# Side-chain replacements in a minibinder against a DUF2911 domain-containing protein

The target is a DUF2911 domain-containing protein from the Bacteroidota/Chlorobiota group.

Target sequence: MSIPFSRPLTLLFSVGLLGLMATAPATAQERGNEEPRTSPNAAVSQTIGTTEVRLTYGRPQVNGRTIFGGLVPYDEVWRTGANEATTISVSSDVTVEGEPLPAGTYSLYTIPGPDSWTIIFNNVANQWGTQYNQNEDALRVDVTPGSAPQHEMMTFVFEEVTNTSGTCVLYWAEARVPFEIQVAEN

Starting minibinder: SEEKLKETIKEIVKEYYKEYKELGSNKEPLLAKILIEIHKRLKEKGLKFKWQTDVPEILQEIAEEFEEEGGEEAEEEMEVAEAVLEEFNEI

The predicted pose of the binder on its target:
Amino acid sequence: MSIPFSRPLTLLFSVGLLGLMATAPATAQERGNEEPRTSPNAAVSQTIGTTEVRLTYGRPQVNGRTIFGGLVPYDEVWRTGANEATTISVSSDVTVEGEPLPAGTYSLYTIPGPDSWTIIFNNVANQWGTQYNQNEDALRVDVTPGSAPQHEMMTFVFEEVTNTSGTCVLYWAEARVPFEIQVAEN
Amino acid sequence: SEEKLKETIKEIVKEYYKEYKELGSNKEPLLAKILIEIHKRLKEKGLKFKWQTDVPEILQEIAEEFEEEGGEEAEEEMEVAEAVLEEFNEI
């Protein structure tokens, strides 16, 4: 046996701890608050009818940079927020831009474009933002971006909320990127 | 190819390390410029890549290669690669 890999018993502690930690299954990757972050953490929640829609994300700043079409290239997948993946949870089945999205928690990614953005809901919510795997996409919808006054910090907000619908809007720099969420009437 | 992606990104890091060293503070505009240049040059060369996953992995690999190379210049180049990766994670 010429390859030792006893694999380093660097895993010896880990293996033993894994046995114990198997009684504590892997915890979700938590968005940390132990230290101040350059891109601070945020959350926003909106009830539409009886369905809660909740996002968590890290908020980057413009800092005098060209964002879309520059630092954030067009036509490339963008992690849509800093650090840990942006998450979006829906407490009941919804539609997004007319397409079904089952209740659950998703990561949110986008593909910015000058005339169209793709909004991506991905089944792996608990990951670092750069760990995107397209094979885990649950839904993709296309939306038309608009313009807005400058938003220095990236912001998710809900607009035009009714008992059956609401518009989730991403603002950053001079971009306004809306997507419509509708819930079933009871 | 993956080798061409790494070679291109490594070349860019080497082009900017002196400017990075000279700044002292407020390095974010330079880091943004480097990321913009990476994307521009990868597209100009017609290379295939996954922006969100390939670029940070390559930056990490490049930083490790500079660390192994050793010496003052390589340490400064490593610091640039690490700073660009950190910037990538903040947007």

All structures and effects here come from comparing computer-predicted complexes, and none is measured.

## Round 1: Glu64Met

Problem: What does Glu64Met, in the binder's third helix, do to the starting design?

Solution: Predicted affinity stays about level. Neither side chain keeps a steady contact with the target, which probably explains why trading a charge for a hydrophobic group matters little. The starting design remains the parent, the best design so far.

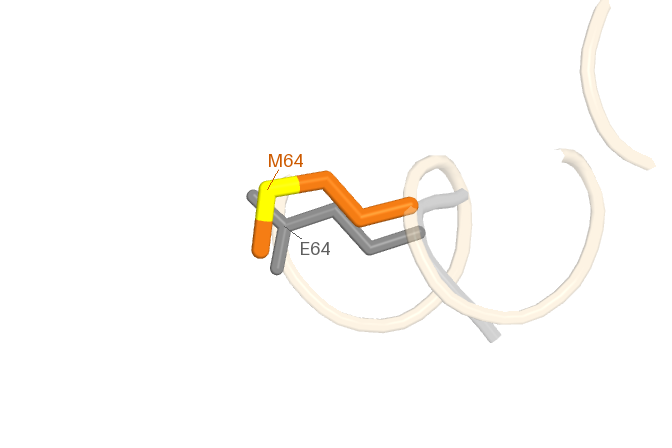
Glu64Met, with the old side chain gray and the new one orange; target residues, otherwise blue, are too distant to be drawn. Here and below, any dashes link polar atoms that lie close in one sampled model; the text counts only contacts that most of the models share.

## Round 2: Phe49Tyr

Problem: How does Phe49Tyr fare in the loop between the binder's second and third helices?

Solution: The modelled interaction gets much weaker, and the parent stays. Phenylalanine rests against target Glu76, whereas tyrosine only grazes it. Hydrogen bonds also vanish from binder Glu28, His39 and the Glu90 backbone to target Asn63, Glu76 and Ser39, respectively. The added hydroxyl may be hard to accommodate, but the contacts do not explain why its effects spread so far.

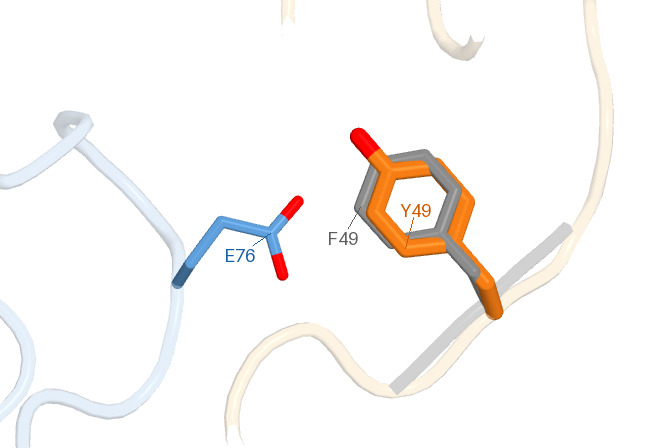
Phe49Tyr beside target Glu76.

## Round 3: Glu28Leu

Problem: Glu28Leu puts a hydrophobic residue in place of an acid in the binder's second helix. What follows?

Solution: Predicted affinity rises, and this design becomes the parent. Glutamate makes a hydrogen bond to target Asn63, while leucine lies against the same residue. A plausible reading is that the hydrogen bond gains little in competition with water, and leucine covers the spot without the cost of stripping water from a charge.

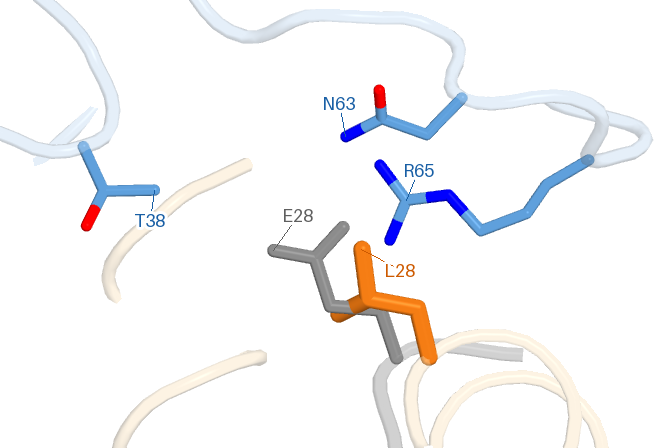
Glu28Leu with target Thr38, Asn63 and Arg65.

## Round 4: Glu57Gln

Problem: What is the effect of Glu57Gln in the binder's third helix?

Solution: Predicted binding is essentially unchanged, so the parent is kept. The replacement removes a charge while preserving shape, and neither the acid nor the amide engages the target consistently.

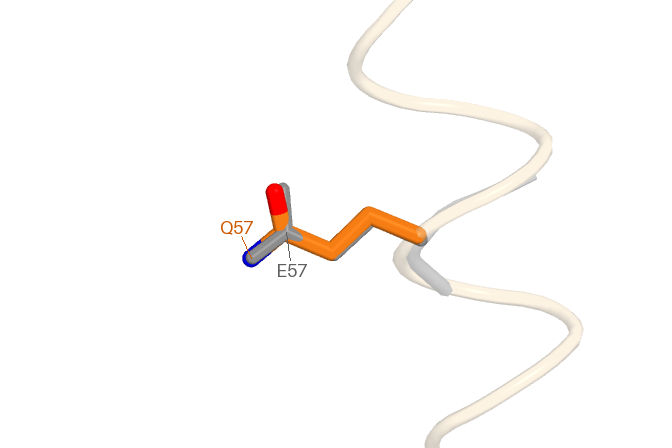
Glu57Gln, with no target residue near enough to show.

## Round 5: Ala32Leu

Problem: Ala32Leu enlarges a side chain in the binder's second helix. How does the design respond?

Solution: It is a far poorer predicted binder and is set aside. Alanine sits against target Arg65, and leucine reaches target Leu71 as well. Although new hydrogen bonds form elsewhere, binder Ile36, Phe49 and Gln52 lose their packing against target Gly70, Glu76 and Arg79, respectively. The extra bulk seems to buy local contact at the expense of the wider fit.

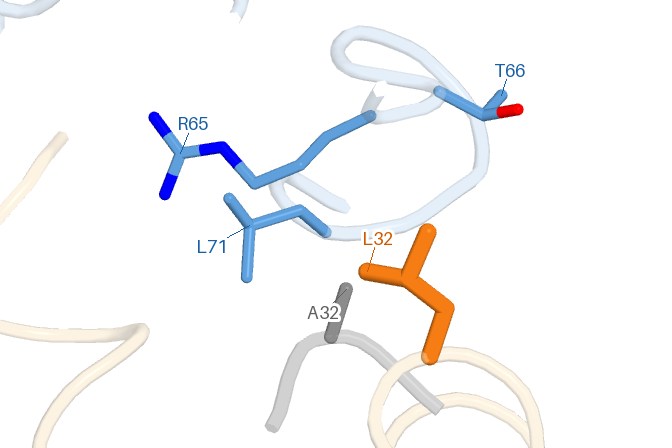
Ala32Leu near target Arg65, Thr66 and Leu71.

## Round 6: Ile91Glu

Problem: What happens with Ile91Glu at the binder's C terminus?

Solution: Predicted affinity falls sharply, and isoleucine stays. It nestles against target Leu71 and Trp172 while its backbone hydrogen-bonds to target Trp78, and glutamate keeps only the Leu71 contact. Binder Asn89 also loses hydrogen bonds to target Arg79 and Asn83, and binder Pro56 leaves target Thr130. A carboxylate probably suits this hydrophobic patch poorly, loosening the neighbouring residues too.

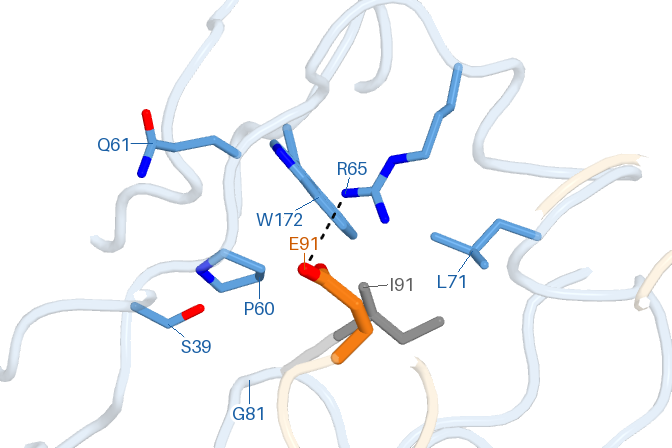
Ile91Glu among target residues including Pro60, Arg65, Leu71 and Trp172.

## Round 7: Phe49Arg

Problem: Phe49Arg brings a positive charge to the loop after the binder's second helix. What is the result?

Solution: The modelled interaction is about as strong as before, and the parent stands. Arginine forms a salt bridge with target Glu76 in place of the ring's packing, but binder Lys43 loses its own bridge to that residue, so the changes may cancel. Binder Gln52 also makes a trade, gaining a hydrogen bond to target Arg79 and losing its packing with target Trp78.

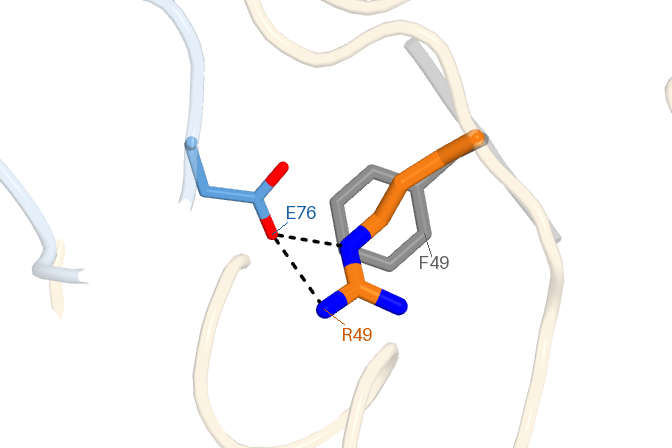
Phe49Arg next to target Glu76.

## Round 8: Gln52Arg

Problem: How does Gln52Arg, early in the binder's third helix, compare with the parent?

Solution: It is predicted to impair binding severely and is dropped. Glutamine fits against target Val77, Trp78 and Arg79 and hydrogen-bonds to the Val77 backbone. Arginine instead puts a positive charge near that of Arg79. The binder shifts, its Phe49 parting from target Glu76 and its Pro56 and Phe88 from target Thr130. Both repulsion and greater size probably contribute.

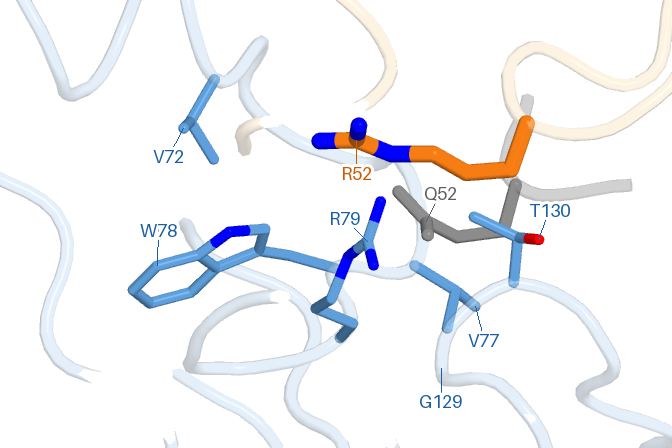
Gln52Arg with target residues including Val77, Trp78, Arg79 and Thr130.

## Round 9: Glu86Lys

Problem: Glu86Lys reverses a charge in the binder's fourth helix. What does that do?

Solution: Predicted affinity hardly moves, leaving the parent in place. Glutamate has no lasting target contact, and lysine merely brushes target Thr38. The position appears too peripheral for its charge to count.

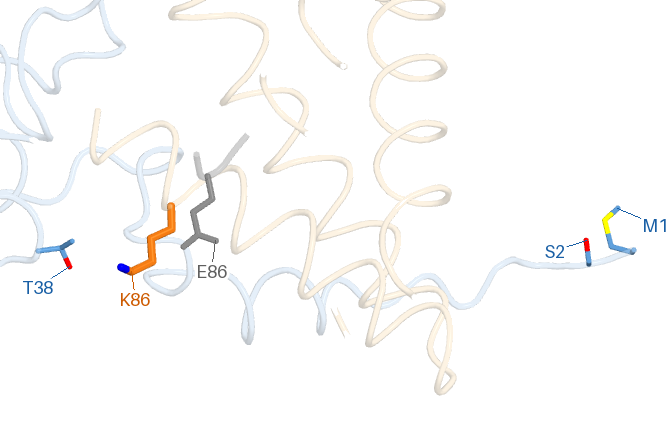
Glu86Lys with target Met1, Ser2 and Thr38.

## Round 10: Glu90Asp

Problem: What comes of Glu90Asp, which shortens an acidic side chain in the binder's fourth helix?

Solution: The design is a comparable predicted binder and is not adopted. Aspartate retains the packing against target Thr38 and the hydrogen bond from its own backbone to target Ser39. The side-chain bonds to target Ser39 and Asn83 disappear, as does a bond from the binder's Asn89 backbone to target Arg79. These bonds apparently add little net strength.

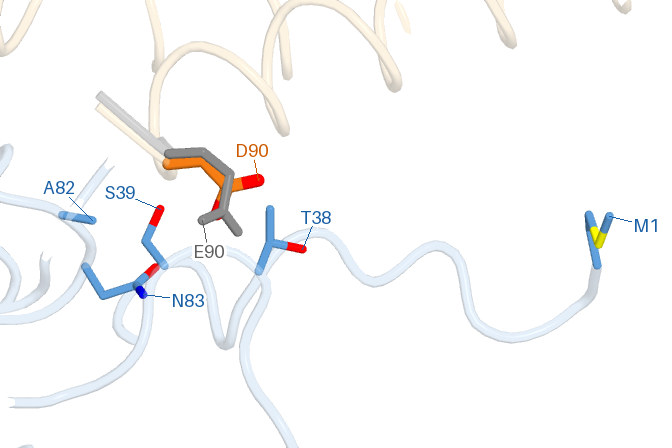
Glu90Asp near target residues including Thr38, Ser39 and Asn83.

## Round 11: Gln52Phe

Problem: Gln52Phe places an aromatic ring in the binder's third helix. How does it fare?

Solution: The modelled interaction gets far weaker, so the parent is retained. The ring contacts target Val72, Trp78 and Arg79, but glutamine's contacts with target Val77 are gone and the binder settles differently. Its Phe49 and Trp51 come away from target Glu76, and its Phe88 from target Thr130. Since neutral phenylalanine and charged arginine both displace the binder, bulk is the likely shared cause.

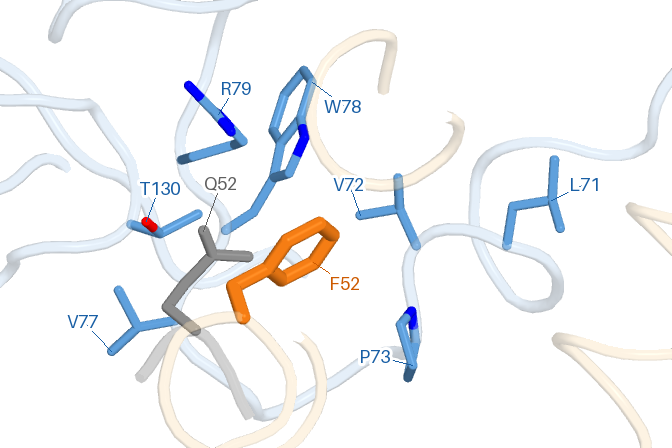
Gln52Phe amid target residues including Val72, Val77, Trp78 and Arg79.

## Round 12: Ala32Arg

Problem: What does Ala32Arg do in the binder's second helix?

Solution: Predicted affinity falls steeply, and alanine is kept. Arginine hydrogen-bonds to the backbone of target Asn63 and lies against target Arg65 and Leu71, bringing like charges together. Despite some gains elsewhere, binder Leu28, Ile36 and Gln52 lose their packing with target Asn63, Gly70 and Val77, respectively. Taken with the leucine result, this suggests a shortage of room, perhaps compounded by repulsion.

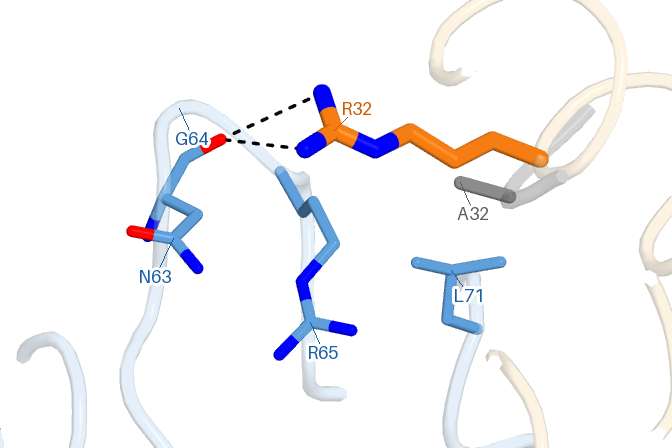
Ala32Arg with target Asn63, Gly64, Arg65 and Leu71.

## Round 13: Asn89Asp

Problem: Asn89Asp turns an amide into an acid in the binder's fourth helix. What is the outcome?

Solution: Predicted binding holds steady, and the parent is unchanged. A hydrogen bond to target Arg79 becomes a salt bridge, while the contacts with target Asn83 and Trp128 persist. Binder Gln52 loses its packing against target Val77. That loss, or the cost of partly burying a charge, may offset the new pairing.

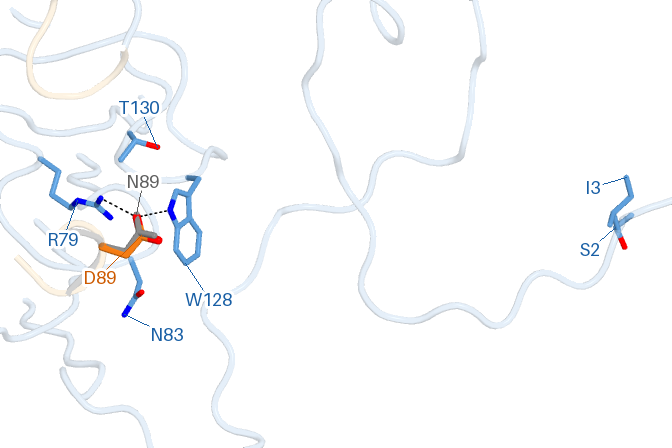
Asn89Asp beside target residues including Arg79, Asn83 and Trp128.

## Round 14: Gln52Val

Problem: Gln52Val puts a short, branched side chain in the binder's third helix. How does the design respond?

Solution: It is a better predicted binder and becomes the parent, carrying Leu28 with it. Valine gives up the hydrogen bond to the target's Val77 backbone and the contact with Trp78, but still sits against Val77 and Arg79 and now meets target Tyr132. A compact hydrophobic group seems to fit where arginine and phenylalanine are too large.

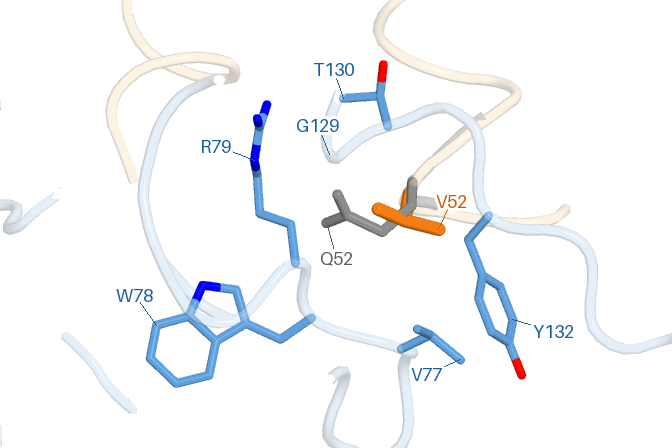
Gln52Val with target residues including Val77, Arg79 and Tyr132.

## Round 15: Asn89Gln

Problem: What follows when Asn89Gln lengthens an amide side chain in the binder's fourth helix?

Solution: Predicted affinity is close to that of the new parent, which stays. Glutamine preserves the hydrogen bonds to target Arg79, Asn83 and Trp128 and the packing against Trp128, and its backbone adds a bond to Arg79. The site appears to accept several polar residues that maintain this network.

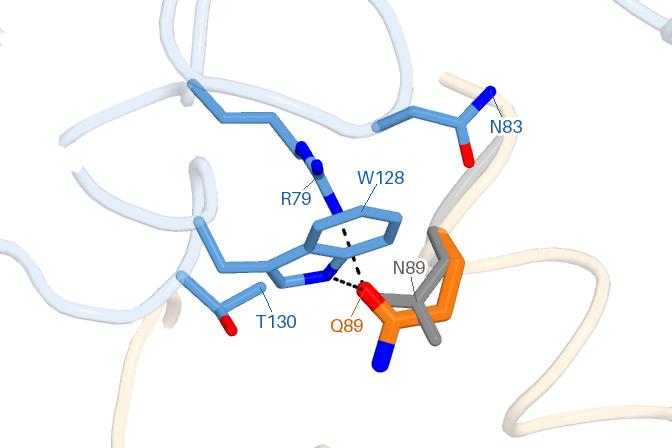
Asn89Gln with target Arg79, Asn83, Trp128 and Thr130.

## Round 16: Phe49Ile

Problem: How does Phe49Ile, in the loop before the binder's third helix, affect the design?

Solution: The modelled interaction is much the same, and phenylalanine remains. Isoleucine scarcely reaches target Glu76, and binder Lys43 loses its salt bridge there, while the backbone of binder Phe88 gains a hydrogen bond to target Arg79. Close packing at position 49 thus seems dispensable, so its loss alone is unlikely to explain the tyrosine result.

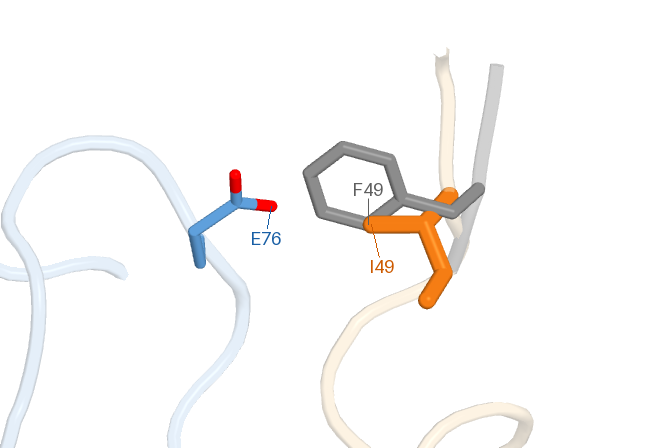
Phe49Ile alongside target Glu76.

## Round 17: Glu90Gln

Problem: Glu90Gln removes a charge from the binder's fourth helix. What is its effect?

Solution: Predicted affinity shows no real change, and the replacement is not kept. Glutamine reproduces glutamate's contacts with target Thr38, Ser39 and Asn83, and the binder's Phe88 backbone picks up a hydrogen bond to target Arg79. The partners of position 90 are neutral, which may be why an amide serves as well as an acid.

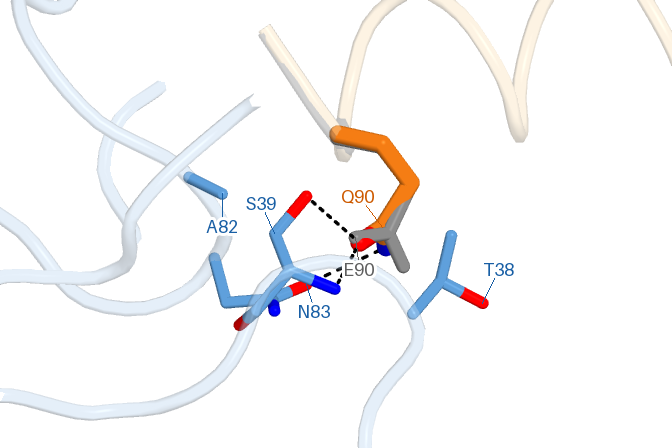
Glu90Gln with target Thr38, Ser39, Ala82 and Asn83.

## The final design: Glu28Leu and Gln52Val

The best design overall carries Glu28Leu and Gln52Val. It is a far better predicted binder than the starting design, and its interface is modelled with confidence.

Final sequence: SEEKLKETIKEIVKEYYKEYKELGSNKLPLLAKILIEIHKRLKEKGLKFKWVTDVPEILQEIAEEFEEEGGEEAEEEMEVAEAVLEEFNEI

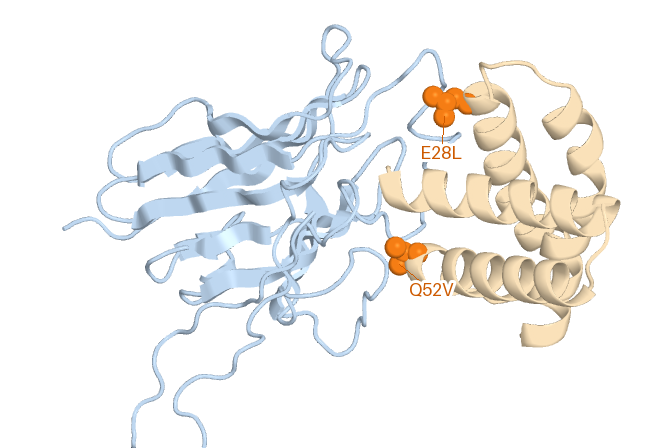
The whole final complex, with the target pale blue, the binder pale orange and the side chains from Glu28Leu and Gln52Val as orange spheres.

## What this target wants from a binder

The predictions favor hydrophobic side chains sized to their sites: binder Leu28 against target Asn63, binder Val52 against target Val77, Arg79 and Tyr132, and binder Ile91 against target Pro60, Leu71 and Trp172. At binder position 32, facing target Arg65, they favor keeping the small alanine.

Polar positions allow more choice. Binder position 89 accepts asparagine, aspartate or glutamine beside target Arg79 and Trp128, and position 90 accepts glutamate, aspartate or glutamine beside target Thr38 and Ser39. Other contacts appear in the model but are untested by replacement, including binder His39, Lys43 and Trp51 around target Glu76, binder Glu87 with target Arg65, and binder Pro56 and Phe88 with target Thr130.

The predictions argue against bulky residues at binder positions 32 and 52, including arginines that face the target's own, and against glutamate at 91. They also disfavor tyrosine at 49, although phenylalanine, isoleucine and arginine perform alike there. The replacements tried at 57, 64 and 86, which have little or no contact with the target, bring no predicted gain.